Engineer: What is the target, and where does the binder sit?

Analyst: It is an FMN-dependent NADH-azoreductase from Mycoplasmopsis felis, possibly just one domain of it. The site is mostly loops, which the 84-residue minibinder meets with its third and fourth helices. All structures and outcomes here are computed, so every verdict on binding rests on an interface score, not an experiment.

Engineer: The target sequence is: MKKVLILEGNLVKDPNISYTHATLNVLDEYLLNSKEYEVQRYDLNTTHSETYLTKNNIPNYWNEIDADFWINKLKETDLLILSSSMVNFASPVVVKNFIDSICVADKTFSYKYSKKGDAIGLLTNLSVILITSQGAPEGWYQWGNHKEWLKGTFNFLGAKSIKTLSIDGTKVKPISDIKPIQYAQDIKEKLIELIK

The starting binder is: SNLDVEKYLDRIDNAKTLEEAKKVFAEFVKELIQNPDIKFTEEQQKEVDEFFKAALNVAEHSEDLERVQKYIGAFFNLVEDLIQ

Co-folded model of the target and the binder:
């Protein structure tokens, strides 16, 4: 049975407001109903909101956030579905915090075995689907591309594959005219294709 | 030990196809397993096994020759460091 981990990086949890959350709900329902997947779903706003990497926390951060639990979970996972709703041109702070917690030398990447000095990613078991959203259409803010930051990070960590679904323009027509739940249903077949 | 890791590093760097790279990888692993003079501590064996799984996943699933060469080469480097 294929193991799926859904990590919610979006801040808004009302599927009547959040296109990202409504989309995750459609994916989750499909995965559960297919009965071919073992699904675990966590909210990063719960799991990664109490401790952050700062000057005063460097010695204790990885213990306090239980980095080993999450790293081991990723190593046992076949498919990660990670969401990120853009906040101020970047991923939410809890998404950055998750990345900080799992990027650990000799556990998820290593320089030890490289003769060129570049890192070798260790999460080669992991396929990743990134569900991203932003209010503005794609390309309006070239520096604001949290999707590319996430793709680059999981590529650095050695991910087997990285696929994205981007909901760009949630505050602009035509997407803003479509209720989030209806939008998520309308793209359901596209979502299913990402999983297969 | 009789395992000539530098020879295998040259071979993987010069592999021209995914099939060639996989063959080099398989030959190295066979020679490593069959070498009675190479013994790893429990901790070393865990590290070798873990990185072998990573390299094998890449070799079996990637269509990118450079990626495959990088991971197989890194595995060879790990073994070289441990047997010195």
């Amino acid at each position: 049975m294929k193991k799926v981990l859904i990590l919610e990086g979006n801040l808004v949890k009302d599927p009547n407001i959040s296109y990202t959350h409504a989309t995750l709900n459609v994916l989750d329902e499909y995965l559960l109903n297919s009965k071919e997947y073992e699904v675990q779903r966590y909210d990063l706003n719960t799991t990664h909101s109490e401790t952050y990497l700062t000057k005063n926390n460097i010695p204790n951060y990885w213990n306090e956030i239980d980095a080993d639990f999450w790293i081991n979970k990723l190593k046992e996972t076949d498919l990660l579905i990670l969401s990120s709703s853009m906040v101020n041109f970047a991923s939410p702070v809890v998404v950055k915090n998750f990345i900080d917690s799992i990027c650990v030398a000799d556990k998820t990447f290593s320089y030890k075995y490289s003769k060129k000095g570049d890192a070798i990613g260790l999460l080669t078991n992991l396929s990743v689907i990134l569900i991203t959203s932003q209010g503005a259409p794609e390309g309006w803010y070239q520096w604001g591309n949290h999707k590319e930051w996430l793709k680059g990070t999981f590529n650095f960590l050695g991910a087997k594959s990285i696929k994205t679904l981007s909901i760009d323009g949630t505050k602009v027509k035509p997407i803003s005219d479509i209720k989030p739940i209806q939008y998520a249903q309308d793209i359901k077949e596209k979502l299913i294709e990402l999983i297969k | 030990s009789n395992l000539d890791v530098e020879k295998y590093l040259d071979r993987i760097d010069n592999a021209k196809t995914l099939e060639e790279a996989k063959k080099v990888f398989a030959e190295f692993v066979k020679e490593l397993i069959q070498n009675p003079d190479i013994k790893f501590t429990e901790e070393q064996q865990k590290e070798v096994d873990e990185f072998f799984k990573a390299a094998l996943n890449v070799a079996e699933h990637s269509e990118d020759l450079e990626r495959v060469q990088k991971y197989i080469g890194a595995f060879f480097n790990l073994v070289e460091d441990l047997i010195q």

What does Glu80Pro do, in the binder's fourth helix?

Analyst: It is superior by the score and becomes the working design. Glu80 only grazes target Lys115, and proline makes no lasting contact. Elsewhere, binder Asp13 gains a salt bridge to Lys115 and Asp81 settles against target Tyr113, while some other contacts disappear. Any benefit is probably indirect.

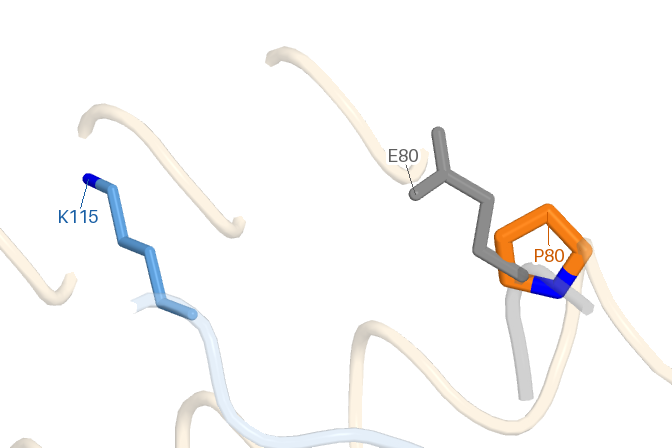
Glu80Pro beside target Lys115, with the old side chain gray, the new one orange and target residues blue. Here and below, any dashes link polar atoms that lie close in one sampled model; some don't hold up in repeat predictions, and the text doesn't count them.

Engineer: And Glu47Met, in the third helix?

Analyst: That is inferior by the score, so Glu47 stays. The glutamate forms a salt bridge with target Lys112, and both hydrogen-bonds to and rests against target Tyr113. Methionine trades all this for contact with target Asp106. Losing the charged, hydrogen-bonding group is the likely cost.

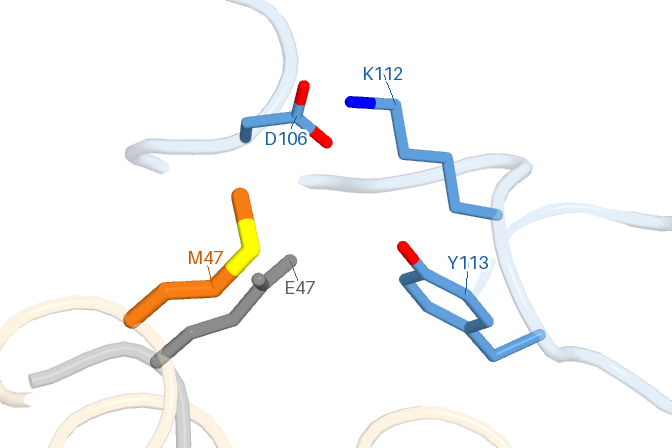
Glu47Met with target Asp106, Lys112 and Tyr113.

Engineer: What about Phe51Ile with Ala74Leu?

Analyst: The pair is far inferior by the score and is dropped. Phe51 lies against target Ser110, Tyr113 and Leu122, whereas isoleucine reaches only Leu122. Leu74 touches target Tyr113 and Ile120, just as alanine does. The missing ring at 51 may be responsible, but the mutations are not separated.

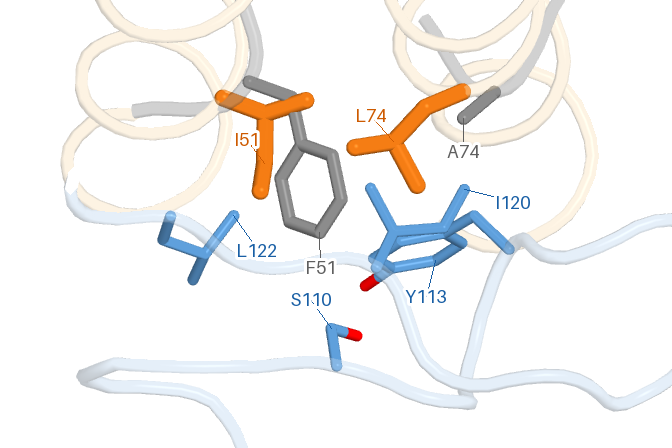
Phe51Ile and Ala74Leu with target Ser110, Tyr113, Ile120 and Leu122.

Engineer: How do Ala74Phe and Leu78Met fare?

Analyst: By the score they are superior, and both enter the working design. Alanine reaches only target Tyr113 and Ile120, while phenylalanine spreads along the target from Ser110 through Ser114 and keeps Ile120. Met78 meets Tyr113 as leucine does, and binder Arg67 gains a hydrogen bond to target Asn155 while losing one to Gly158. The broader packing is a plausible explanation, though the credit belongs to the pair.

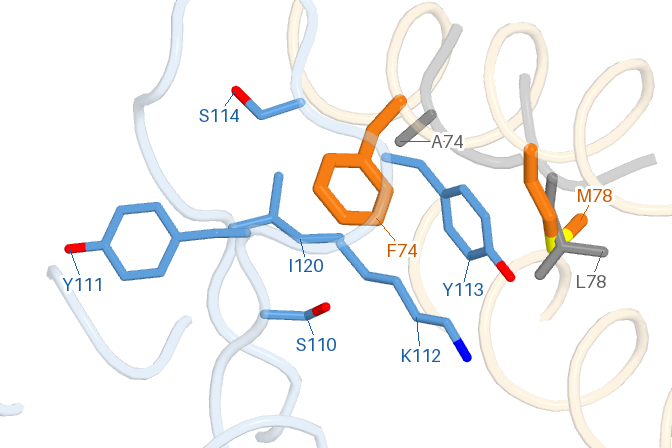
Ala74Phe and Leu78Met with target Ser110 through Ser114 and Ile120.

Engineer: Suppose we add Glu50Arg and Lys70Asn.

Analyst: The score is about level, and the working design is unchanged. Arg50 replaces a salt bridge to target Lys75 with a like-charge encounter, but hydrogen-bonds to the backbone of target Asp106. Asn70 keeps lysine's hydrogen bond to the target's Ala119 backbone, giving up the Asp118 salt bridge and Ile120 contact. Neither salt bridge appears essential.

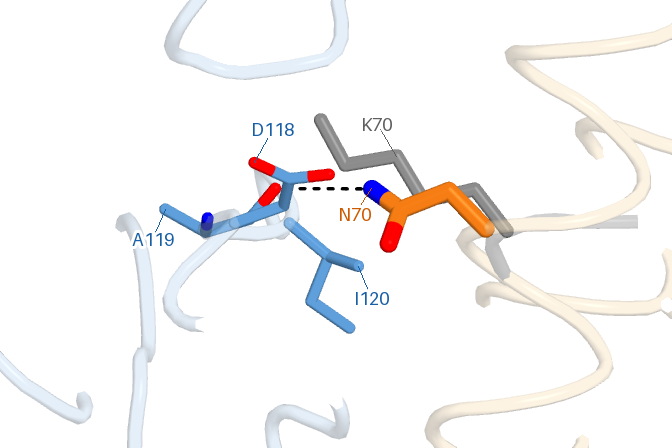
Lys70Asn with target Asp118, Ala119 and Ile120.

Engineer: What happens with Tyr71Trp and Phe74Met?

Analyst: This design is far inferior by the score, and no reliable bound arrangement is predicted, so we leave it. Tyr71 normally lies against target Ile120, Gly121 and Thr124 and hydrogen-bonds to the Gly121 backbone. Tryptophan is bulkier and lacks the hydroxyl, and methionine removes the ring at 74. Without a trustworthy structure, I cannot divide the blame.

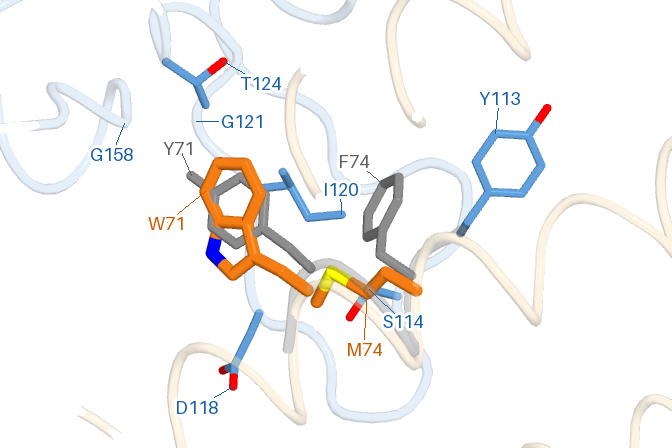
Tyr71Trp and Phe74Met with target Tyr113, Ser114, Ile120, Gly121 and Thr124.

Engineer: And Tyr71Asn with Asn77Phe?

Analyst: Far inferior by the score, so neither is kept. Asn71 retains only the contact with target Ile120. Phe77 still touches target Tyr113, but loses asparagine's hydrogen bond to that residue's backbone and its contact with Lys115. Both positions give up a bond to the target's main chain, which may explain the drop.

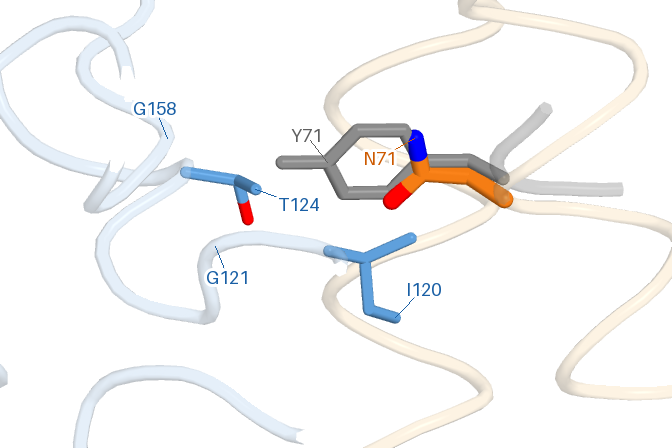
Tyr71Asn with target Ile120, Gly121 and Thr124.

Engineer: Consider Leu9Val, Glu47Ala, Lys70Glu and Tyr71Phe together.

Analyst: The score rates this far inferior, the placement is uncertain, and the set is discarded. Leu9, in the first helix, normally touches target Lys115. Alanine cannot make Glu47's salt bridge, Glu70 would put a negative charge near target Asp118, and Phe71 lacks tyrosine's hydroxyl. Any of these could contribute.

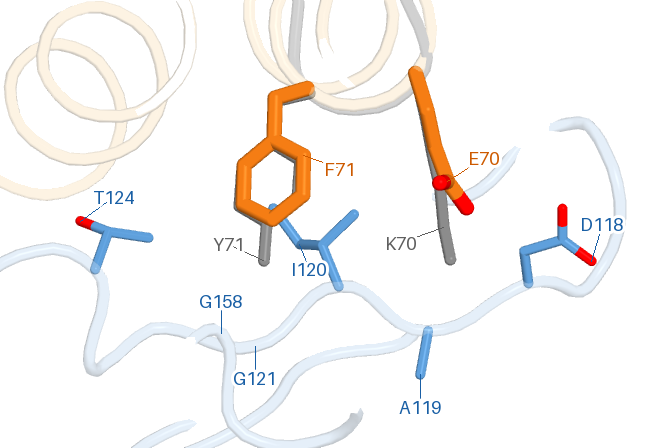
Lys70Glu and Tyr71Phe with target Asp118 through Gly121 and Thr124.

Engineer: What of His61Asn and Tyr71Lys?

Analyst: They too are far inferior by the score, with no dependable model of the complex, and are rejected. His61 normally rests against target Lys160, and lysine at 71 puts a flexible, charged chain where a ring covers Ile120 and Gly121. These replacements of Tyr71 all accompany large losses, suggesting that it matters, although it never changes alone.

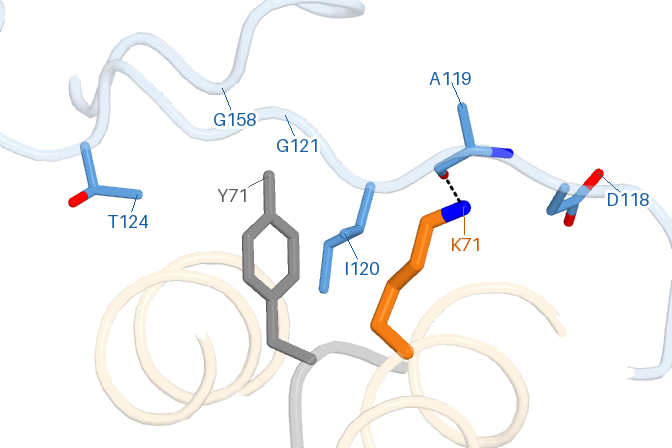
Tyr71Lys with target Asp118 through Gly121 and Thr124.

Engineer: How does Met78Phe do by itself?

Analyst: It comes out far inferior by the score, so methionine stays. Both side chains touch target Tyr113, but around them binder Glu47 loses its packing against Tyr113, Phe74 loses target Ser110, and Arg67 switches from target Asn155 to Gly158. I infer that a rigid ring here disturbs its neighbors' fit, where leucine and methionine are accommodated.

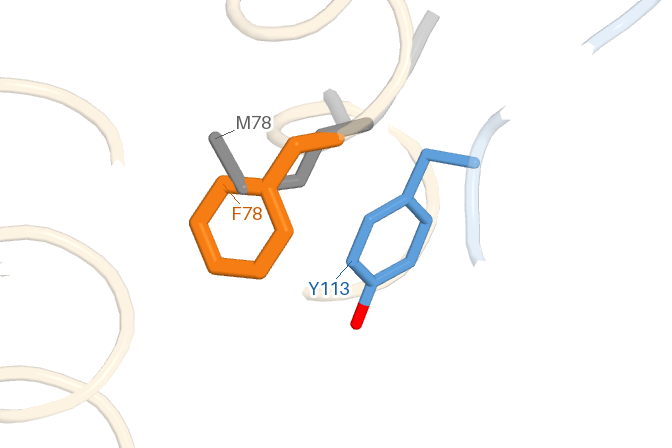
Met78Phe with target Tyr113.

Engineer: And Glu50Leu with Phe74Val?

Analyst: The score barely moves, and we keep the working design. Val74 touches only target Ile120. Leu50 gives up the salt bridge to target Lys75 and takes over contact with Leu122 from binder Phe51. That may offset the loss at 74, or the ring may matter less than its broad contact suggests.

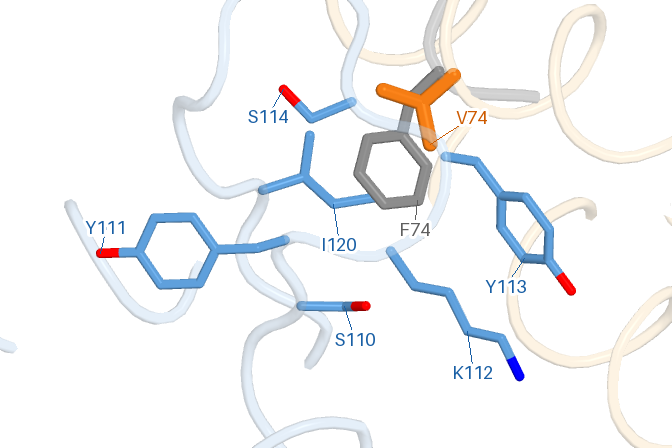
Phe74Val with target Ser110 through Ser114 and Ile120.

Engineer: What about Phe51Tyr with Pro80Glu?

Analyst: This pair is superior by the score and is carried forward. Tyrosine preserves the ring's contacts with target Ser110, Tyr113, Ile120 and Leu122, and adds a hydrogen bond to Ser110. The restored Glu80 only brushes target Lys115, and the salt bridges from binder Asp13 and Lys70 disappear. The new hydroxyl is a plausible source of the gain, though it is not isolated, and proline is evidently not required.

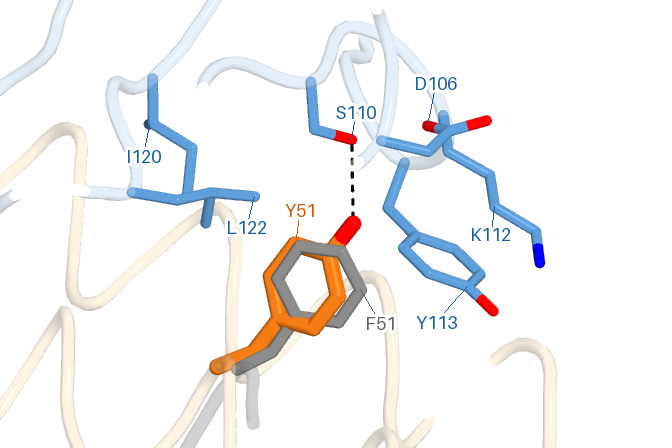
Phe51Tyr with target Ser110, Tyr113, Ile120 and Leu122.

Engineer: Take Glu47Asp, Glu50Lys, Asn57Asp and Lys70Gln as a set.

Analyst: The result is superior by the score, and all four join the working design. Asp47 preserves the interactions with target Lys112 and Tyr113, as Asp57 does with Thr124. Lys50 exchanges the salt bridge to target Lys75 for a hydrogen bond to the Asp106 backbone and packing against Leu122. Gln70 keeps target Ala119 and Ile120 and adds a hydrogen bond to Asp118. The new contacts arise at 50 and 70, but no single mutation can be credited.

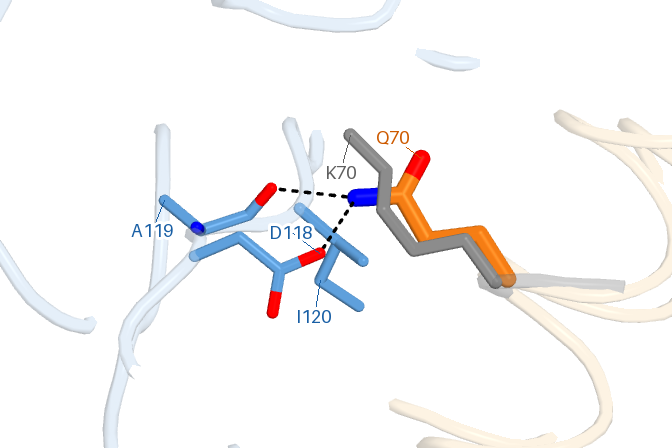
Lys70Gln with target Asp118, Ala119 and Ile120.

Engineer: What follows from Tyr51Arg and Gln70Leu?

Analyst: A design far inferior by the score, with no convincing predicted placement, which we set aside. Arginine brings charge to where the ring meets target Tyr113, Ile120 and Leu122. Leucine's side chain cannot replace glutamine's hydrogen bonds to target Asp118 and Ala119. Either mismatch could be responsible.

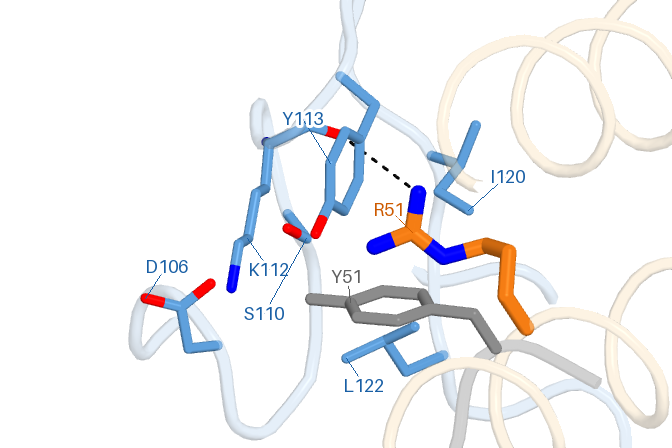
Tyr51Arg with target Ser110, Tyr113, Ile120 and Leu122.

Engineer: And Lys50Gly, Lys53Arg, Asn77Gln and Asp81Glu?

Analyst: By the score these are inferior, so the working design stands. Gly50 loses target Asp106 and Leu122, and binder Tyr51 also loses Leu122. Position 53 hardly reaches the target either way. Gln77 keeps the hydrogen bond to target Tyr113's backbone but no longer packs against that residue, and Glu81 loses the salt bridge to target Lys115. These losses probably add up, and glycine may also loosen the helix.

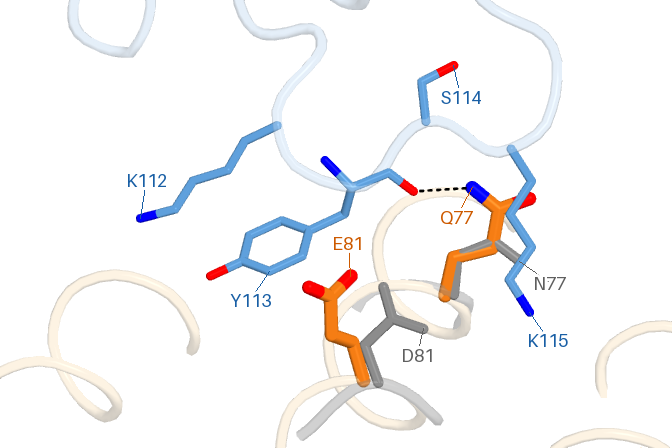
Asn77Gln and Asp81Glu with target Lys112, Tyr113, Ser114 and Lys115.

Engineer: Which design is best overall?

Analyst: The one carrying Glu47Asp, Glu50Lys, Phe51Tyr, Asn57Asp, Lys70Gln, Ala74Phe and Leu78Met. It is far superior to the start by the score, and its interface is predicted with confidence.

Its sequence is: SNLDVEKYLDRIDNAKTLEEAKKVFAEFVKELIQNPDIKFTEEQQKDVDKYFKAALDVAEHSEDLERVQQYIGFFFNMVEDLIQ

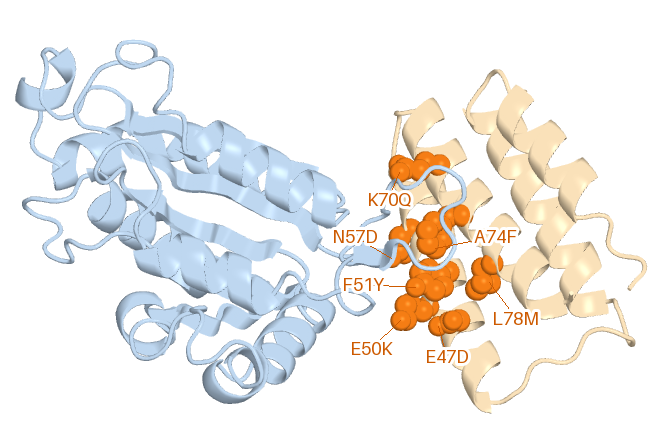
The final complex, with the target pale blue, the binder pale orange and side chains that differ from the start as orange spheres.

Engineer: So what does this target want from a binder?

Analyst: The predictions favor close packing around target Tyr113, Ile120 and Leu122, reinforced by hydrogen bonds to the loop's backbone. On the binder, they favor tyrosine at 51 reaching target Ser110, tyrosine at 71 reaching Gly121, and methionine at 78 against Tyr113. Phenylalanine suits 74, though valine is tolerated alongside Leu50.

Around that core, they favor an acidic residue at 47 facing target Lys112, a long side chain at 50, a hydrogen-bond donor such as glutamine at 70, and Asn77 and Asp81 beside target Tyr113 and Lys115.

The clearest things to avoid are phenylalanine at 78 and methionine at 47, each unfavorable by itself. Replacing Tyr71, removing the ring at 51 or putting glycine at 50 also looks risky, though that evidence comes only from combined mutations.